Researcher: The target is a bacterial ChsH2 rubredoxin-like zinc ribbon domain-containing protein: MIDFSMYELKEPKISAYRCESCGTLYYPAPMVCKTCNCRRDPVTDRGWEKFDLEGPCTLLSWTRLWNLPEGYTKKNMLFGIVEFENGLRASGQLEVDEPKTGMKLVSTVVESDERPGNPVKVFVFKQ

The starting design is a 72-residue minibinder: GYHYEFGKELSRRLKGKPSAEDLVFLIEMIIAFLSLYPDVDIEKVTRFYMKRFGVSEENTEHIIKLLKVRFQ

Where do they meet?

Modeller: Every structure and binding outcome here is predicted, and none is measured. Binder helix 2 runs across target Tyr7, Tyr27, Pro28, Met77 and Phe79, starting near Ser112 and Glu114. Helix 4 covers target Ser61 to Trp66, Ile81 and Arg89, while helix 1 reaches the target's N-terminal segment.

Researcher: After Y2N and E5D in helix 1 and A32L in helix 2, does the binder attach better?

Modeller: No, predicted binding is about as before, so the starting design stays. The shorter helix 1 side chains let go of target Ile2 and Phe4. Leu32 settles against target Pro28, but binder Ser35 loses that contact, so the changes may offset each other.

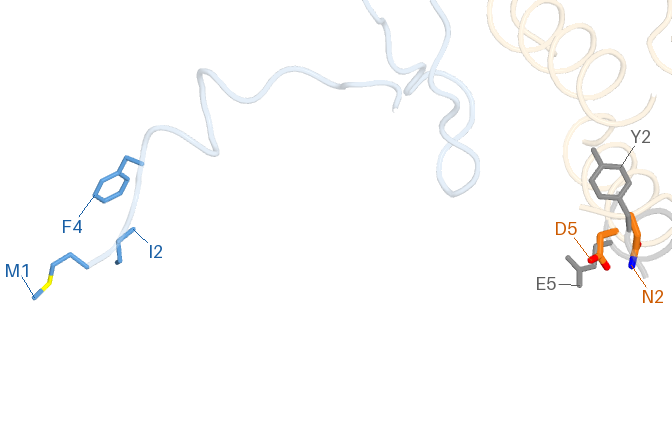
Y2N and E5D beside target Met1, Ile2 and Phe4, with old side chains gray, new ones orange and target residues blue. Each close-up shows one of several predicted models, with close polar atoms joined by dashes; only those that persist from model to model count as bonds in the text.

Researcher: Say we put P18F in the loop before helix 2 and E21P in that helix. Gain, loss or no real change?

Modeller: A predicted loss. Pro18 rests on target Tyr72, which Phe18 only grazes. Pro21 gives up Glu21's hydrogen bond to target Ser112 and most of its packing. Either replacement could be responsible.

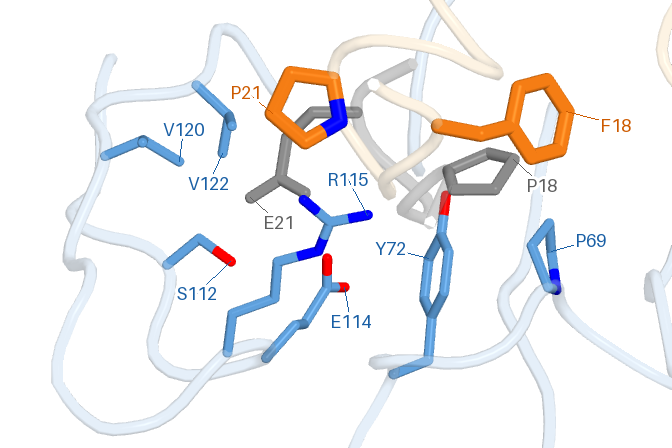
E21P and P18F near target Tyr72, Ser112, Glu114 and Val122.

Researcher: What is the expected outcome of E21D, D22V and L23Y in helix 2?

Modeller: Probably diminished binding. Tyr23 reaches beyond target Met77 to Leu65, Leu68 and Pro69, but the binder shifts. Asp21 loses the bond to target Ser112, and uncharged Val22 cannot keep the salt bridge to target Arg115. The added packing apparently fails to compensate.

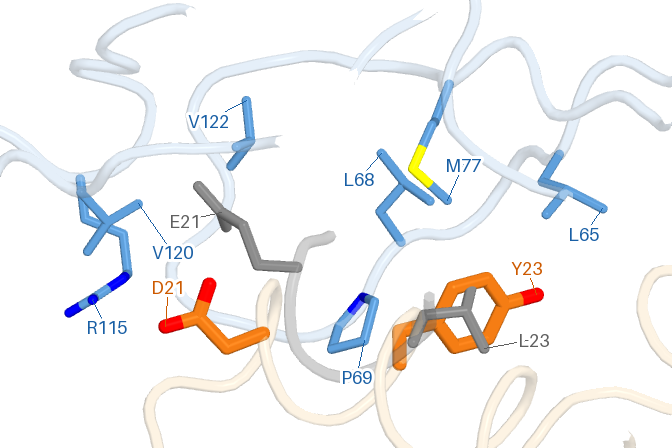
L23Y and E21D with target Leu65, Leu68, Pro69, Met77 and Val120.

Researcher: Do I27W and M29Y in helix 2, with P38Q in the following loop, strengthen binding?

Modeller: No, predicted binding weakens greatly, and the binder cannot be placed reliably. Originally, Ile27 lies against target Phe79, and Met29 against target Phe4 and Tyr7, while Pro38 has no lasting contact. The large rings may overcrowd the interface, though no dependable structure confirms that.

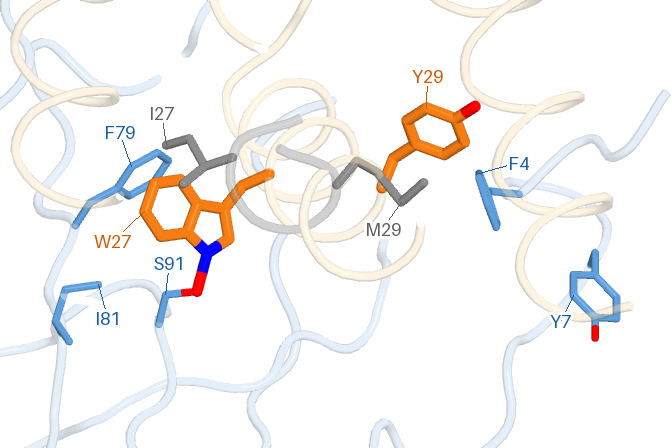
I27W and M29Y with target Phe4, Tyr7 and Phe79.

Researcher: Does the binder attach better with E28M alone, midway along helix 2?

Modeller: No, it is predicted to attach less well. Methionine keeps the packing against target Tyr7 but trades Glu28's hydrogen bonds to target Tyr27 and Ser91 for simple contact. Binder Val69 also loses its backbone bond to target Arg89, so the cost may extend beyond the replaced residue.

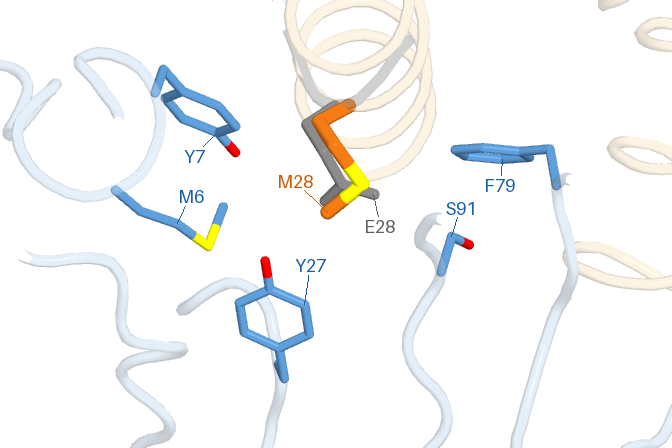
E28M among target Tyr7, Tyr27 and Ser91.

Researcher: Suppose we introduce R13H in helix 1, along with P38A. Gain, loss or neither?

Modeller: No real change is predicted. Arg13's hydrogen bond to the backbone of target Tyr7 gives way to His13 leaning on target Arg115, perhaps an even trade. Position 38 stays out of steady contact.

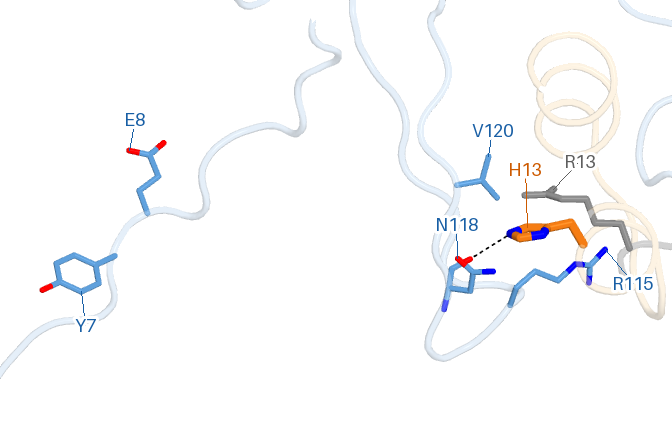
R13H near target Tyr7, Glu8 and Arg115.

Researcher: What should we expect from E28P, with E58N and H62Q in helix 4?

Modeller: Probably much weaker binding, with no trustworthy placement on the target. Proline cannot supply Glu28's hydrogen bonds and tends to disrupt the middle of a helix, making it the likeliest cause. However, this variant also replaces His62, which touches target Thr63, and the noncontacting Glu58.

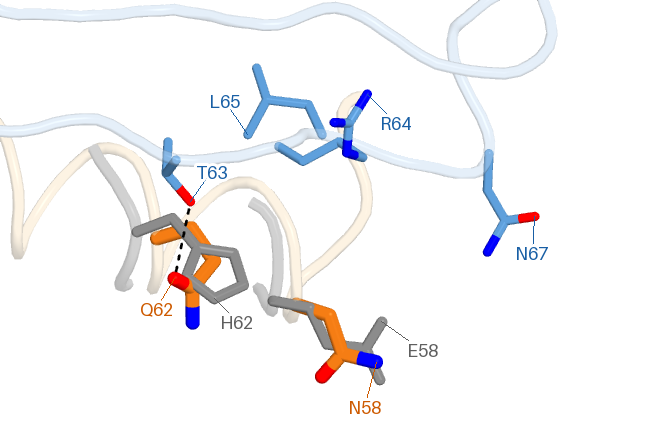
H62Q and E58N with target Thr63, Arg64, Leu65 and Asn67.

Researcher: Do F6L in helix 1 and S35N in helix 2 bring stronger binding?

Modeller: No, modelled binding roughly matches the start. Leu6 gains contact with target Phe4, and Asn35 stays on target Pro28 while adding a hydrogen bond to the Ala29 backbone. The contacts don't explain why neither addition pays off.

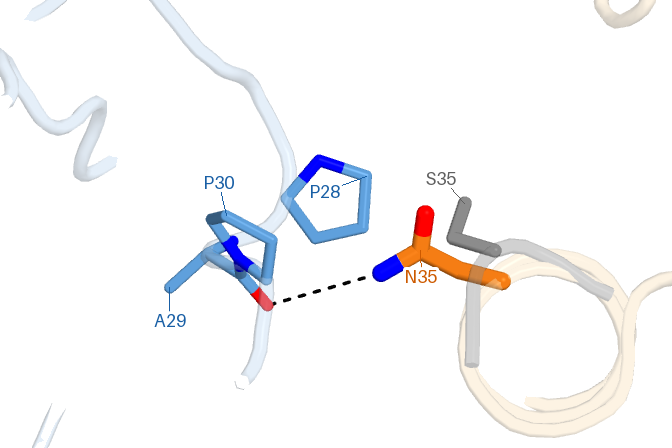
S35N beside target Pro28, Ala29 and Pro30.

Researcher: After Y2L, E28Q and E58H, does it attach better?

Modeller: No, less well in the prediction. Leu2 preserves the contact with target Ile2, and position 58 still has no steady partner. Gln28 hydrogen-bonds to target Ser91 but no longer to Tyr27. That echoes E28M and suggests the bond matters in this design, although the replacement isn't isolated.

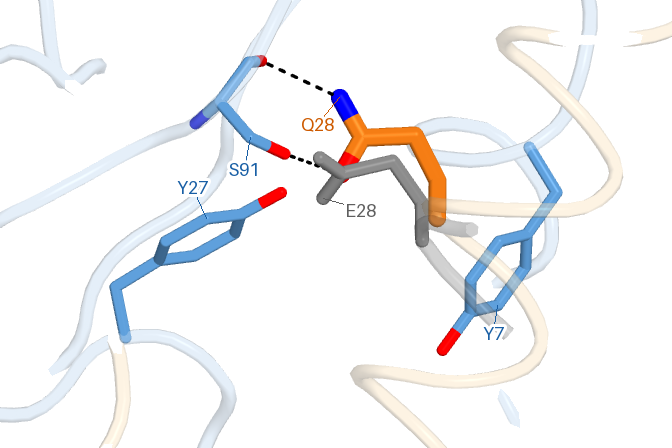
E28Q with target Tyr7, Tyr27 and Ser91.

Researcher: Say we engineer N59W into helix 4. Gain, loss or no real change?

Modeller: A computed loss. Tryptophan retains Asn59's contact with target Leu65 and its bond to the Trp66 backbone, and also reaches target Leu68 and Pro69. But the binder moves, losing Ala20's backbone bond to target Glu114 and Val24's contact with target Gln93. Accommodating the ring may cost more than it returns.

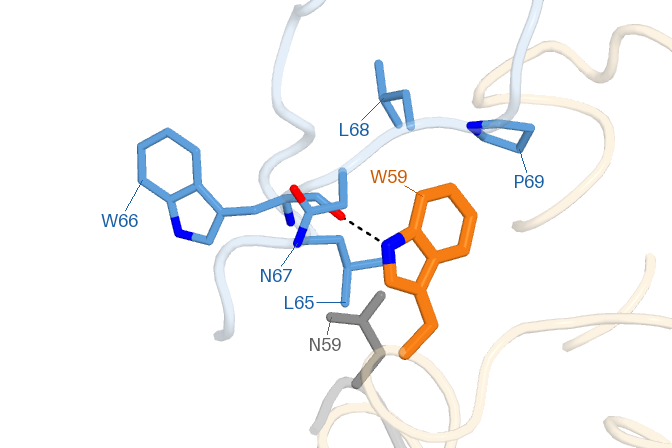
N59W beside target Leu65, Trp66, Leu68 and Pro69.

Researcher: What is the expected outcome of F6W?

Modeller: Probably unchanged binding. Unlike Phe6, Trp6 sits steadily against target Phe4, but as with leucine there, the contact seems to add little. The start remains the best design so far.

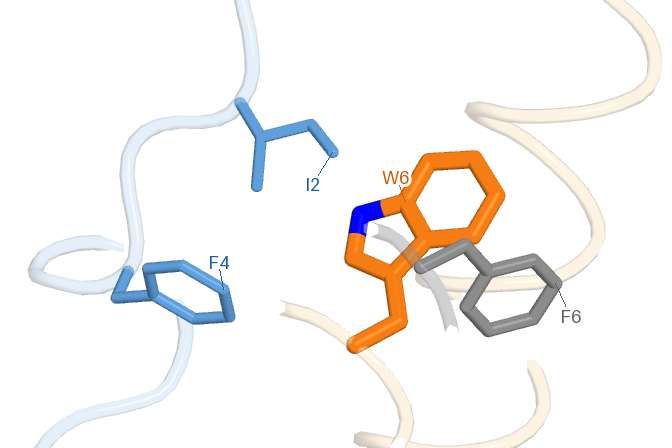
F6W with target Ile2 and Phe4.

Researcher: Do E21Y and H62K give stronger binding than the best design so far?

Modeller: Yes, stronger binding is predicted, and both carry forward. Tyr21 lies across target Val110, Ser112 and Val122, giving up a hydrogen bond but removing a negative charge beside target Glu114. Long, flexible Lys62 keeps the contact with target Thr63, adds Leu65 and hydrogen-bonds to the Arg64 backbone. Either or both could help.

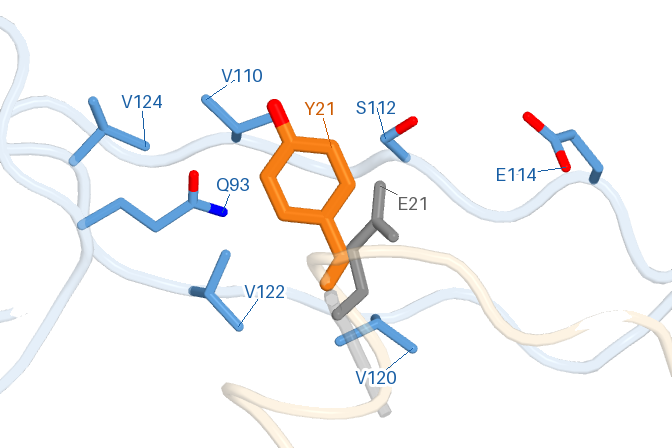
E21Y among target Val110, Ser112, Glu114 and Val122.

Researcher: With R70F added in helix 4, does the binder attach better?

Modeller: Yes, it is predicted to, and this becomes the best design so far. Arg70's hydrogen bonds to the backbones of target Tyr27 and Arg89 disappear, but Phe70 nestles among target Tyr27, Pro28, Ile81, Arg89 and Ala90. A neutral ring plausibly suits this largely nonpolar patch better than a positive charge beside the target's arginine.

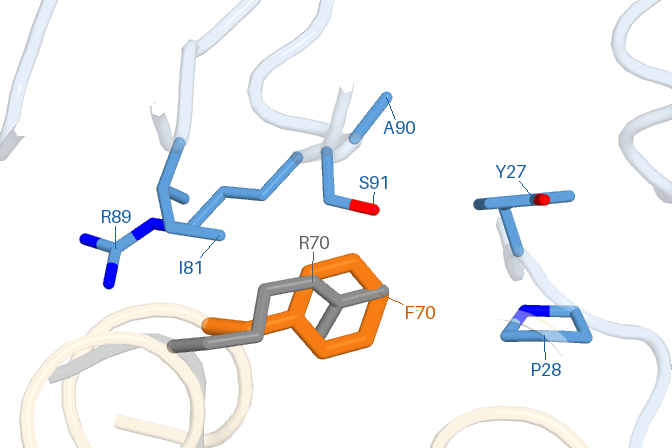
R70F among target Tyr27, Pro28, Ile81, Arg89 and Ala90.

Researcher: Suppose we make Y21E, L36E at the end of helix 2, and K44E in helix 3. Gain, loss or neither?

Modeller: No real change in predicted binding, so none is kept. Glu21 regains its bond to target Ser112 along with the like charge near Glu114. Glu36 loses Leu36's contact with target Met31, and position 44 remains unengaged. Tyrosine at 21 therefore looks dispensable, unless the other replacements mask its loss.

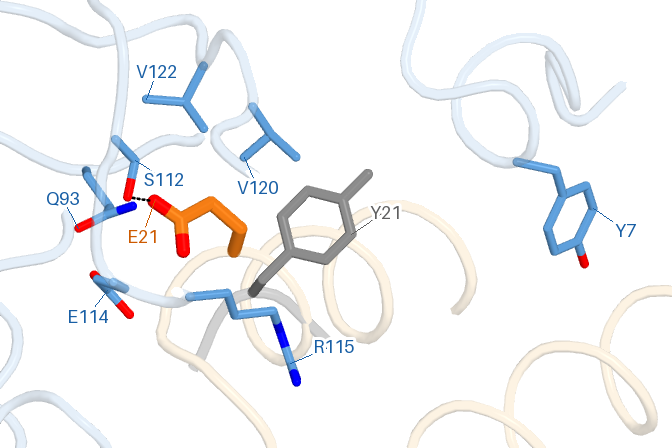
Y21E near target Ser112, Glu114, Val120 and Val122.

Researcher: What should we expect from P18I, E28K and L36E?

Modeller: Probably improved binding, and all three carry forward. Pro18 has no steady partner by now, whereas Ile18 meets target Pro69. This time Glu36 stays against target Met31 and hydrogen-bonds to its backbone. Lys28 loses the bonds to target Tyr27 and Ser91 and only brushes the surface, so those bonds aren't essential here. Lysine may be helpful or merely tolerated.

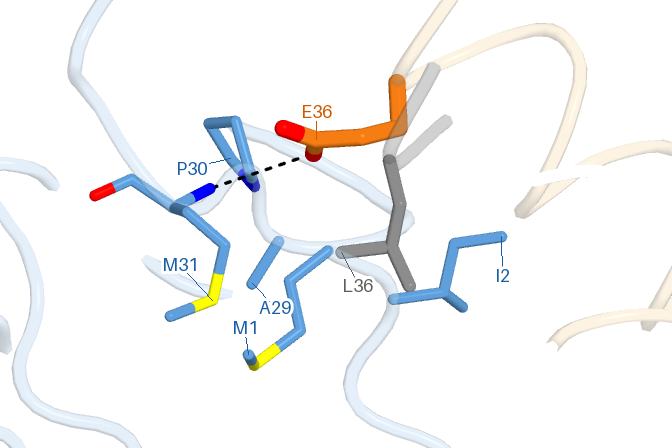
L36E beside target Ala29, Pro30 and Met31.

Researcher: Does I18G bring stronger binding than that design?

Modeller: No, predicted binding weakens, so Ile18 stays. Glycine has no side chain to reach target Pro69 and may also loosen the loop. This supports a contribution from isoleucine without showing that it explains the whole preceding gain.

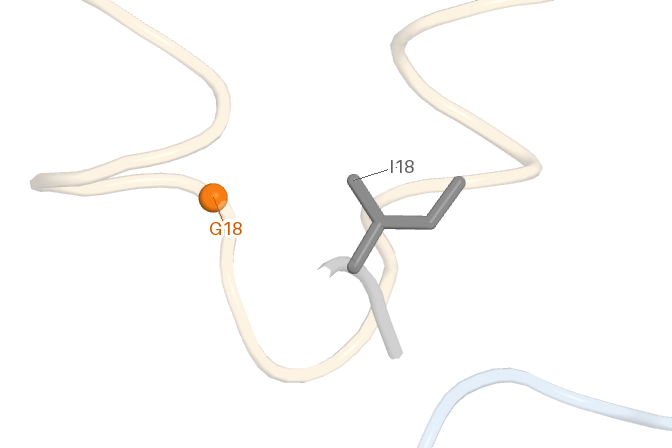
I18G, with the old binder laid onto the new pose and no target residue near enough to draw.

Researcher: Which design is best overall?

Modeller: The one carrying P18I, E21Y, E28K, L36E, H62K and R70F. It has a confidently modelled interface and is predicted to bind far better than the start: GYHYEFGKELSRRLKGKISAYDLVFLIKMIIAFLSEYPDVDIEKVTRFYMKRFGVSEENTEKIIKLLKVFFQ

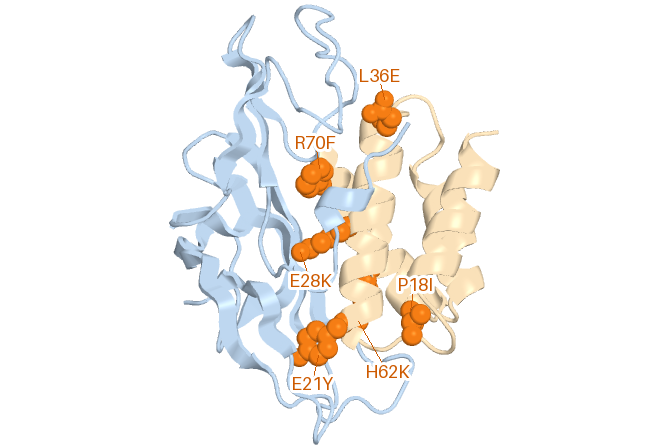
The final complex, with the target pale blue, the binder pale orange and side chains that differ from the start as orange spheres.

Researcher: What does this target want from a binder?

Modeller: The predictions favor a largely nonpolar face on helices 2 and 4. Binder Val24, Ile27 and Leu66 gather around target Phe79, while binder Phe25 and Met29 cover target Tyr7. Single replacements support phenylalanine over arginine at 70, beside target Ile81 and Ala90, and isoleucine over glycine at 18, beside target Pro69.

Around that face, the favored design hydrogen-bonds to the target's backbone through Glu36, Asn59 and Lys62, though their separate contributions are uncertain. Position 21 accepts tyrosine or glutamate. Position 28 seems to depend on context, since glutamate beats methionine, yet lysine appears in the best design.

The predictions disfavor tryptophan at 59 and, less certainly because the replacements come in groups, large rings at 27 and 29, proline in helix 2 and removal of Asp22. Extra contacts alone are a poor guide, especially when the binder must shift to make them.